Interviewer: The target is the periplasmic adaptor subunit of an RND efflux transporter from the Terrabacteria group. What is the site like?

Designer: It is a surface made of helices, strands and loops. All the structures and binding effects we discuss are computed, not measured.

Interviewer: The target sequence is: MNRATWLTIALLGLGLALAGCGNQIASAAESPSRLEPVQGSNVQRVILTPEAVGRIGLQTAPVRQLPGAGDTVPLAAVIYLKDGTTWVYTVAGTRTYERQQVTIAQAAGDTATLKTGPPPGTAVVTTGAAELLGSEYGVAGGQ

The starting design, a minibinder of 78 residues, is: DFFDEEDKKELDEFLDSIEKKPGSNEFFHGNKEALELFLLQQAFAQFFNKFIHSDDPEEREEKRKELFDFIEKRLEKQ

Backbone model:
Amino acid sequence: MNRATWLTIALLGLGLALAGCGNQIASAAESPSRLEPVQGSNVQRVILTPEAVGRIGLQTAPVRQLPGAGDTVPLAAVIYLKDGTTWVYTVAGTRTYERQQVTIAQAAGDTATLKTGPPPGTAVVTTGAAELLGSEYGVAGGQ
Amino acid sequence: DFFDEEDKKELDEFLDSIEKKPGSNEFFHGNKEALELFLLQQAFAQFFNKFIHSDDPEEREEKRKELFDFIEKRLEKQ
Repeated sequence: MNRATWLTIALLGLGLALAGCGNQIASAAESPSRLEPVQGSNVQRVILTPEAVGRIGLQTAPVRQLPGAGDTVPLAAVIYLKDGTTWVYTVAGTRTYERQQVTIAQAAGDTATLKTGPPPGTAVVTTGAAELLGSEYGVAGGQ
Repeated sequence: DFFDEEDKKELDEFLDSIEKKPGSNEFFHGNKEALELFLLQQAFAQFFNKFIHSDDPEEREEKRKELFDFIEKRLEKQ
């Protein structure tokens, strides 16, 4: 392998670096998240970049149906608003999350039993739920 | 008040540890309400069973308001 082969690789690397630099500069001006309005709702979907999902370490768990005990979610999934309502973020698409209101029957240990909420098997966000809520309010200019 | 001085110290230490996490501020764009909600959710996840949960709906509401006020006052000092 000679120096001419090295120069060819360097030129390709430079082109990728320029594209990467441009994307980094644009990304430095962009939020890790953006919002999508939900028609007929005051809820806005939170859409994360792949990098943001990775940095948050976002994890989900299904709503679990327990015979005789009702439906449960991890307590970490429960979002609590100032008005006293409770919510969970569900997966609404690729890196897309939408909060849905729930009511809590009881909570014990690290588990909340739902009185009302999404059906069993629904994926709800556990790790990262707080960041999704902060993003929904922060990107929209909050409320 | 539902939170004694030891509870408040524990909350402060926890919230300090959360605010030092890398990348926390990038999601909130300097929005104080967004940061407040983020800190509230972290506190709920950590302390719900210890001193927030109650079978009495009125007591739960009062504890929630006290936690909001605590976090709000903390952010006013920053």

Each variant changes the binder and is compared with the reference, the best design so far. Should p.Gln42Asp be avoided?

Designer: Yes, predicted binding drops. The change puts a shorter, charged side chain in the binder's third helix. Neither the start nor this variant has a reliable placement on the target, so contacts cannot explain the drop.

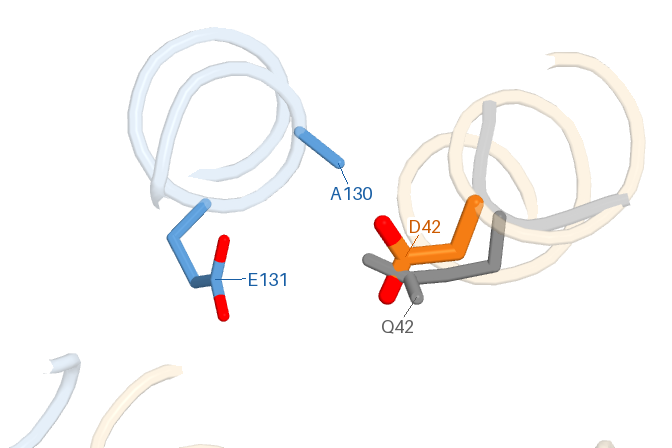
The p.Gln42Asp change, with the old side chain gray, the new one orange, and target Ala130 and Glu131 blue. Each close-up shows one of several predicted models, with close polar atoms joined by dashes; the description keeps to bonds found in a majority of the models.

Interviewer: Does p.Gln41Ile represent an improvement in binding?

Designer: No, a predicted regression. This third-helix position trades an amide that can hydrogen bond for a branched hydrocarbon. The binder's placement remains uncertain, and so does the cause.

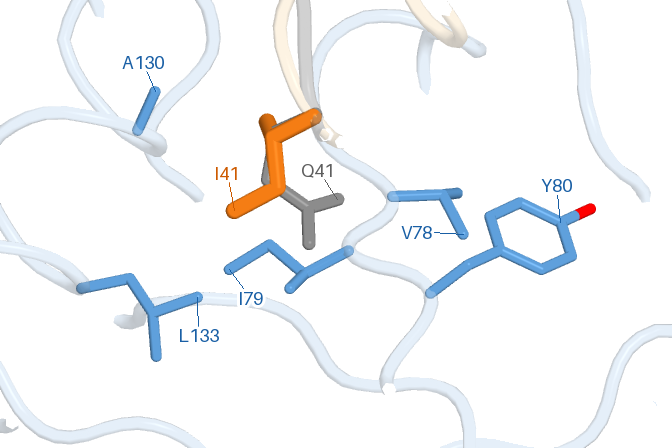
The p.Gln41Ile change with target Val78, Ile79, Tyr80 and Ala130.

Interviewer: Is p.Asn49Asp likely to be harmful?

Designer: Yes, it is predicted to be. It adds negative charge to the third helix with little change in shape, but again there are no dependable contacts to interpret.

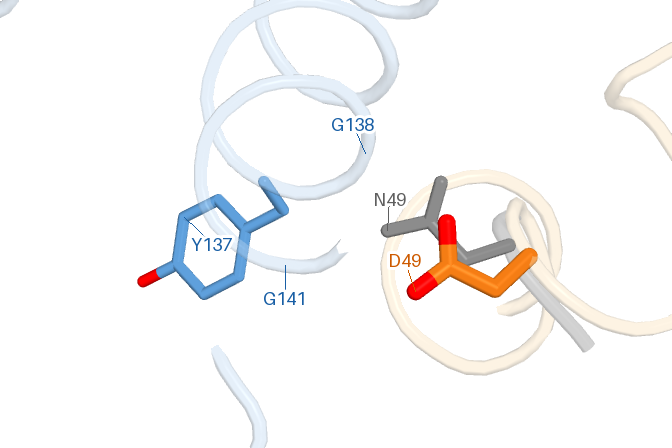
The p.Asn49Asp change with target Tyr137, Gly138 and Gly141, the old binder laid onto the new pose.

Interviewer: How does binding shift, if at all, with p.Glu26Asp/p.Phe28Thr?

Designer: It shifts upward in the prediction, and the binder now takes a defined position. In its second helix, Asp26 forms a salt bridge with target Arg55, while Thr28 grazes target Gly134 and Gly138. The charge pairing, the reduced bulk or both may help. Both changes carry forward into the new reference.

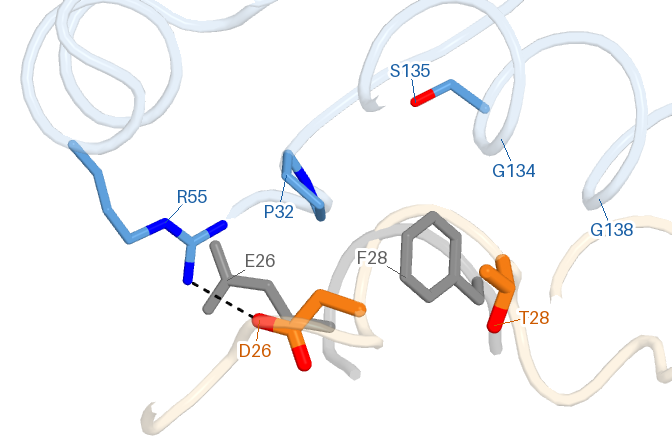
The p.Glu26Asp/p.Phe28Thr changes with target Pro32, Arg55, Gly134 and Gly138.

Interviewer: True or false: p.Asp55Lys changes binding very little.

Designer: False; modelled binding deteriorates. Binder Asp55 sits in a loop with no lasting target contact, yet reversing its charge leaves the docking uncertain. The contacts don't explain this.

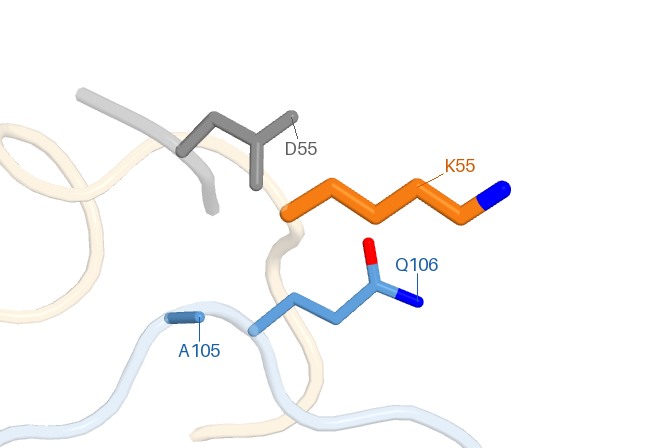
The p.Asp55Lys change with target Ala105 and Gln106.

Interviewer: Should p.Leu37Phe be avoided?

Designer: Yes, binding is expected to fall. Leu37, in the binder's third helix, rests against target Lys82, Leu133 and Tyr137, and with phenylalanine no clear binding mode emerges. Both are hydrophobic, so that property alone seems insufficient here.

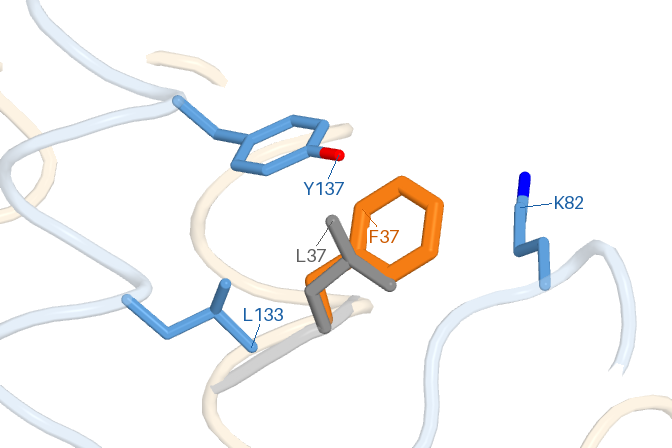
The p.Leu37Phe variant laid onto the earlier pose, with target Lys82, Leu133 and Tyr137.

Interviewer: Is p.Thr28Glu an improvement?

Designer: No, it is a computed step backward. Binder Thr28 lightly brushes target Gly134 and Gly138, whereas glutamate leaves the placement unresolved. Glycines expose the target's backbone, which may offer a long, charged side chain little room and no partner.

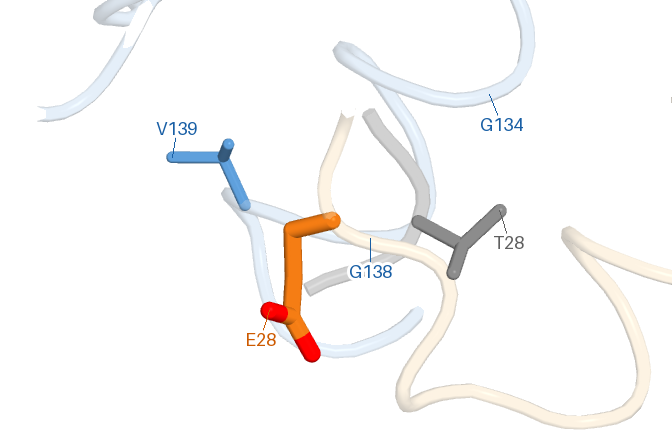
The p.Thr28Glu change with target Gly134, Gly138 and Val139.

Interviewer: Is p.Phe27Lys/p.Asn31Ile likely to hurt binding?

Designer: Yes, harm is predicted. Binder Phe27, in the second helix, nestles among target Pro32, Ala52, Arg55, Ile56 and Glu131, and its backbone hydrogen bonds to that of target Ser135. Binder Asn31, in a loop, lies against target Gly138. The variant has no trustworthy placement. Burying lysine's charge could be costly, but either change may be responsible.

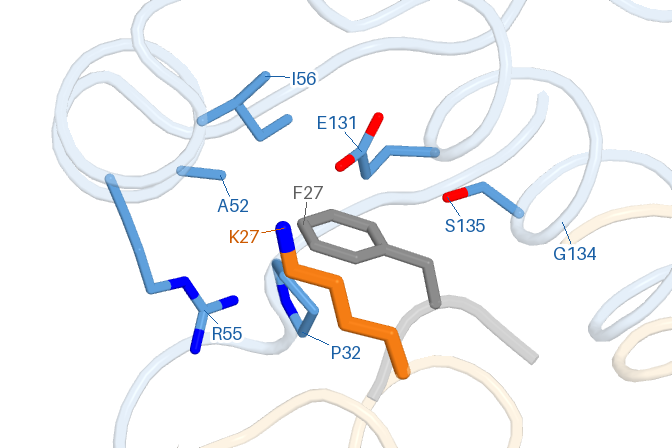
The p.Phe27Lys change laid onto the earlier pose, with target Pro32, Ala52, Arg55 and Ile56.

Interviewer: Can you tell me how binding shifts, if at all, with p.Thr28Tyr?

Designer: Downward, by prediction. Threonine's light touch on the target glycines gives way to an uncertain arrangement. Together with the glutamate result, this suggests that binder position 28 suits a small side chain.

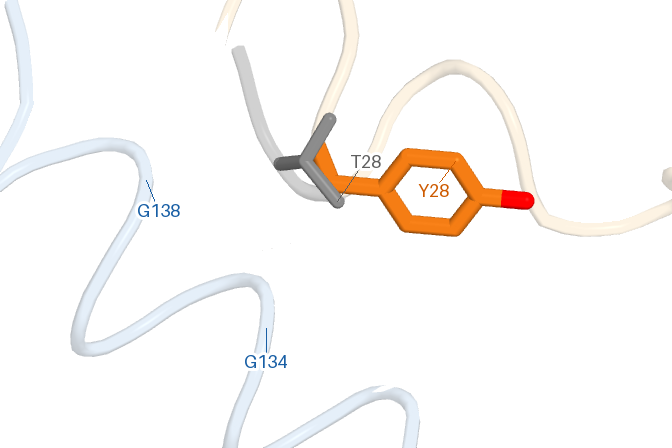
The p.Thr28Tyr change with target Gly134 and Gly138.

Interviewer: True or false: p.Ala34Val makes little difference.

Designer: False; predicted binding deteriorates sharply. Ala34, in the binder's third helix, sits against target Tyr137, and with valine the binder has no settled position. The surfaces may meet too closely for a branched side chain, and valine also favors helices less.

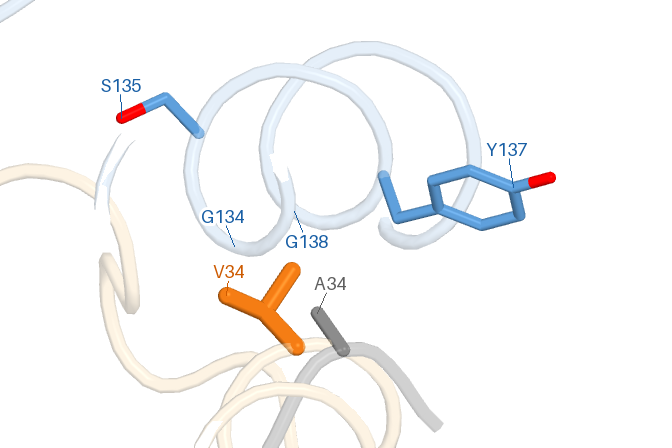
The p.Ala34Val variant laid onto the earlier pose, with target Gly134, Tyr137 and Gly138.

Interviewer: Should p.Gly23Asp be avoided?

Designer: No, it greatly boosts predicted binding. Gly23, in the binder's second helix, hardly reaches target Arg55, but aspartate forms a salt bridge with it. That attraction apparently outweighs the like charge of nearby target Glu131. Elsewhere, binder Phe27 gains a hydrogen bond from its backbone to target Ser135, and binder Asn49 and Arg64 now meet target Gly109 and Tyr80, respectively. This becomes the reference.

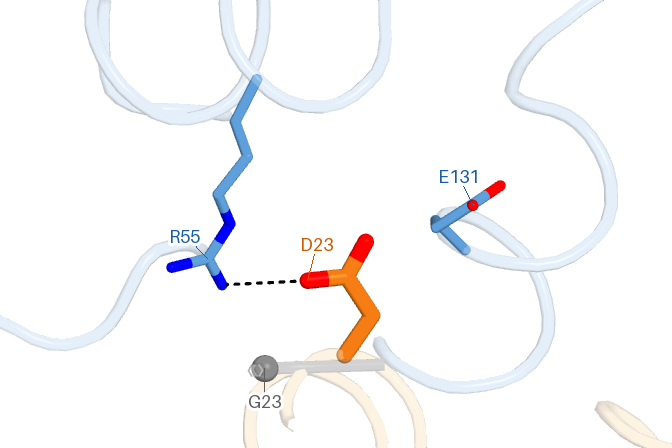
The p.Gly23Asp change with target Arg55 and Glu131.

Interviewer: Does p.Phe27Met/p.Leu37Val improve on it?

Designer: No, it is a large predicted regression. In the reference, binder Phe27 fits against target Pro32, Ala52, Ile56 and Glu131, and binder Leu37 against target Leu133 and Tyr137. The variant cannot be placed reliably. A flexible methionine and a shorter valine may fill those spaces poorly, though their effects can't be separated.

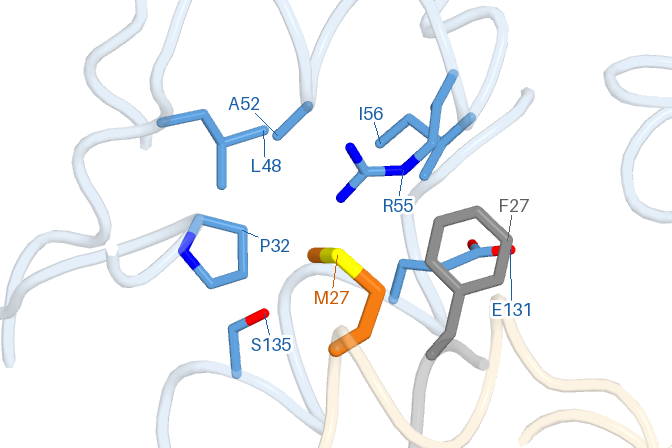
The p.Phe27Met change with target Pro32, Ala52, Ile56 and Glu131.

Interviewer: Is p.Leu37Tyr likely to be harmful?

Designer: No, it is predicted to be about neutral. Tyrosine keeps leucine's contacts with target Leu133 and Tyr137, reaches target Leu81 and Lys82, and hydrogen bonds to the latter's backbone. That bond might offset the cost of fitting a ring, which would explain why phenylalanine differs, albeit in an earlier reference. The added contacts bring no clear gain, so leucine stays.

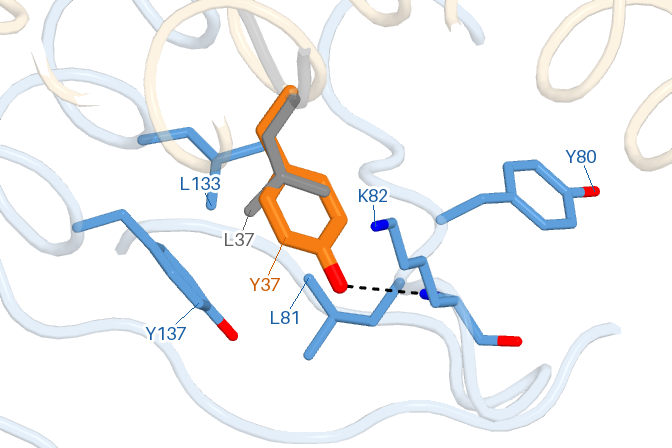
The p.Leu37Tyr change with target Leu81, Lys82, Leu133 and Tyr137.

Interviewer: Which way, if any, does binding move with p.Phe27Tyr?

Designer: Computed binding moves down. The ring still meets target Pro32, Ile56 and Glu131, and the backbone-to-backbone bond with target Ser135 survives. However, the additional bond to Ser135 and the contact with target Ala52 disappear, and binder Asn31 leaves target Gly138. The hydroxyl may nudge the ring out of its largely nonpolar seat.

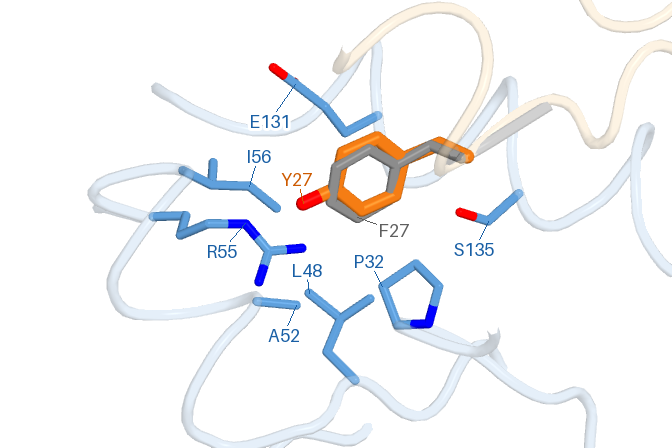
The p.Phe27Tyr change with target Pro32, Ala52, Ile56 and Ser135.

Interviewer: True or false: against the reference, p.Phe27Trp changes binding very little.

Designer: False; modelled binding falls steeply. Tryptophan retains phenylalanine's contacts and adds target Arg55, while binder Thr28 loses target Gly134 and binder Asp23 is no longer near target Glu131. These differences hardly explain so large a drop. Perhaps the bigger ring strains the fit of the second helix.

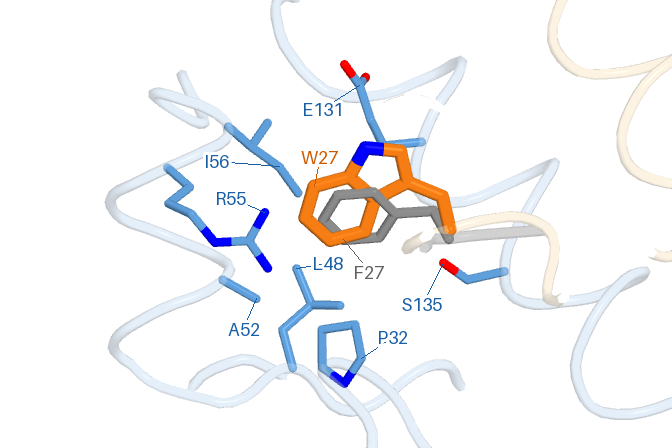
The p.Phe27Trp change with target Pro32, Ala52, Arg55 and Ile56.

Interviewer: Is p.Asn31His one to avoid?

Designer: Yes, expected binding drops a great deal. Binder Asn31 lies against target Gly138, and with histidine the docking becomes doubtful. A ring may not fit so near the target backbone, or the binder's loop may need asparagine to hold its shape.

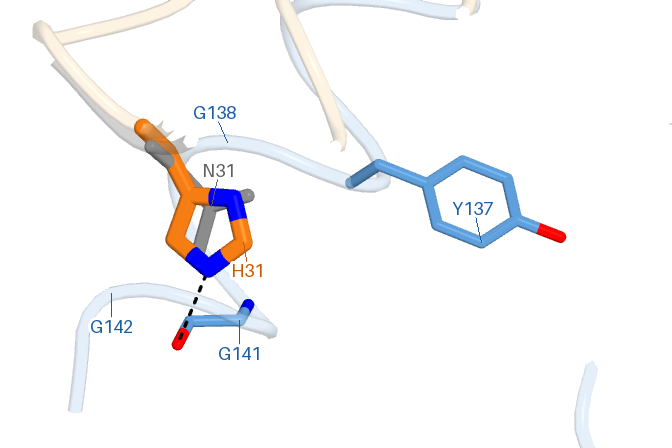
The p.Asn31His change with target Tyr137, Gly138 and Gly141.

Interviewer: Does p.Leu37Ile represent an improvement?

Designer: No, the prediction is a regression. Isoleucine touches target Leu133 and Tyr137 just as leucine does, so the contacts give no explanation. Branching nearer the backbone may suit this helical position less well.

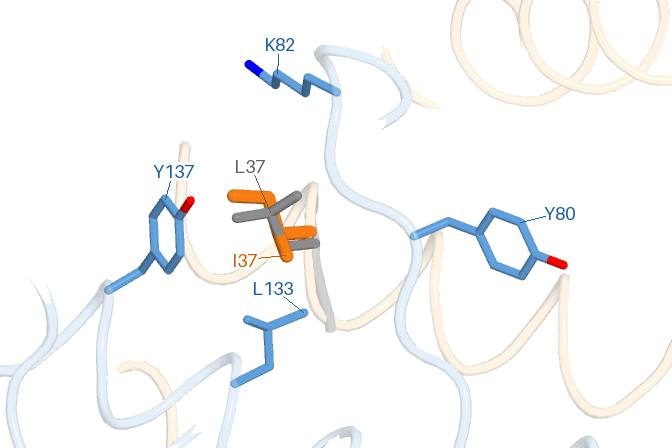
The p.Leu37Ile change with target Tyr80, Lys82, Leu133 and Tyr137.

Interviewer: Is p.Phe38Ser/p.Arg60Gln likely to do harm?

Designer: Yes, severe harm to predicted binding. In the binder's third helix, Phe38 covers target Ala130 and Glu131, while serine offers only a hydrogen bond to the Ala130 backbone. Position 60, in the fourth helix, swaps a glancing contact with target Ile104 for one with Ala107.

Binder Asp23 and Asp26 gain packing against target Arg55 and Pro32, respectively, but binder Glu33 loses target Tyr137, and binder Arg64 loses its bond to the backbone of target Leu81. Removing the ring's broad surface is a plausible cause, although no variant isolates it.

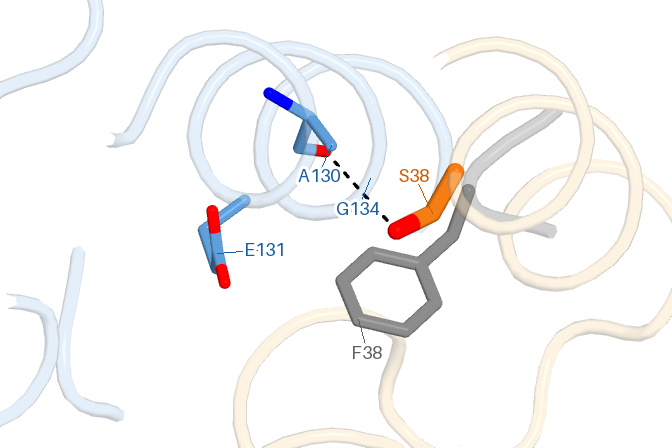
The p.Phe38Ser change with target Ala130, Glu131 and Gly134.

Interviewer: How does binding shift, if at all, with p.Leu40Phe?

Designer: It is predicted to shift upward. Leu40, in the binder's third helix, only skims target Tyr80, whereas phenylalanine rests against it, probably helped by ring-to-ring contact. Binder Glu36 also gains packing with target Lys82, and binder Leu37 with target Leu81, although binder Arg64 gives up its hydrogen bond to that leucine's backbone. The change is kept.

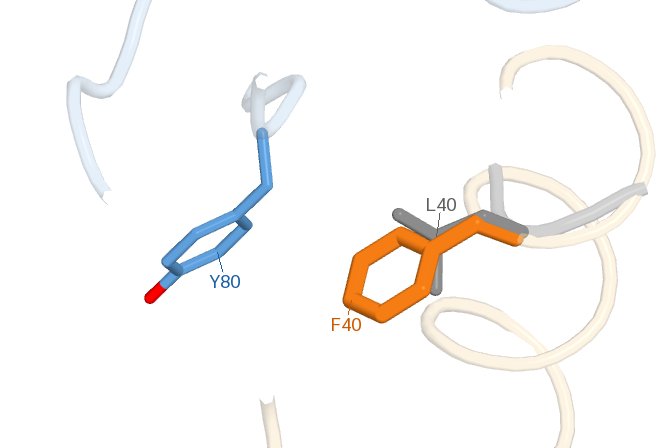
The p.Leu40Phe change with target Tyr80.

Interviewer: Which design is best overall?

Designer: The one carrying p.Gly23Asp/p.Glu26Asp/p.Phe28Thr/p.Leu40Phe. Its predicted binding is far better than the start's, and its interface is modelled with confidence. Its sequence is: DFFDEEDKKELDEFLDSIEKKPDSNDFTHGNKEALELFLFQQAFAQFFNKFIHSDDPEEREEKRKELFDFIEKRLEKQ

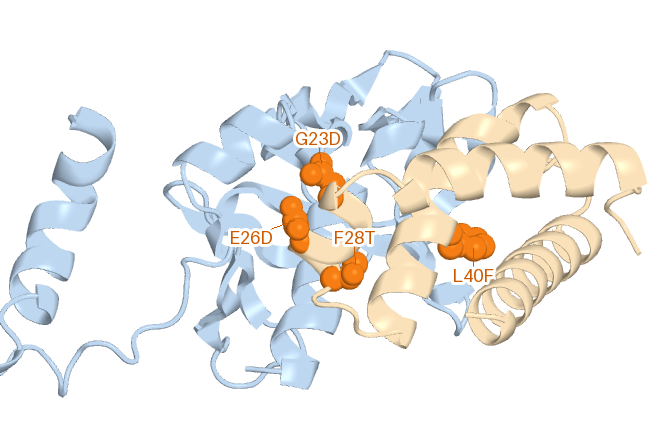
The whole final complex, with the target pale blue, the binder pale orange, and side chains that differ from the start as orange spheres.

Interviewer: What does this target want from a binder?

Designer: The predictions favor aspartates at binder positions 23 and 26, paired with target Arg55, with the clearest evidence at 23. Beside them, they favor phenylalanine at 27, seated against target Pro32, Ala52 and Ile56. Where the binder crosses target Gly134, Tyr137 and Gly138, compact side chains do best: threonine at 28, asparagine at 31 and alanine at 34.

Along the binder's third helix, they favor leucine or tyrosine at 37 against target Leu133 and Tyr137, phenylalanine at 40 against target Tyr80, and probably phenylalanine at 38 over target Ala130. The binder's amides also seem worth keeping. In the final model, Gln41 hydrogen bonds to the target backbone at Ala76 and Val78, Gln42 touches target Ala130, and Asn49 bonds to the backbone of target Gly109. Binder Glu36 and Glu72 form salt bridges with target Lys82, though no variant tests them.

The predictions argue against tyrosine or tryptophan at binder position 27, added bulk at 28, 31 or 34, and phenylalanine or isoleucine at 37. They also disfavor isoleucine at 41, aspartate at 42 or 49, and lysine at 55, for reasons that remain unclear. Overall, they favor acids facing the target's basic residues, closely fitted hydrophobic groups on its nonpolar patches, and small side chains over its glycines.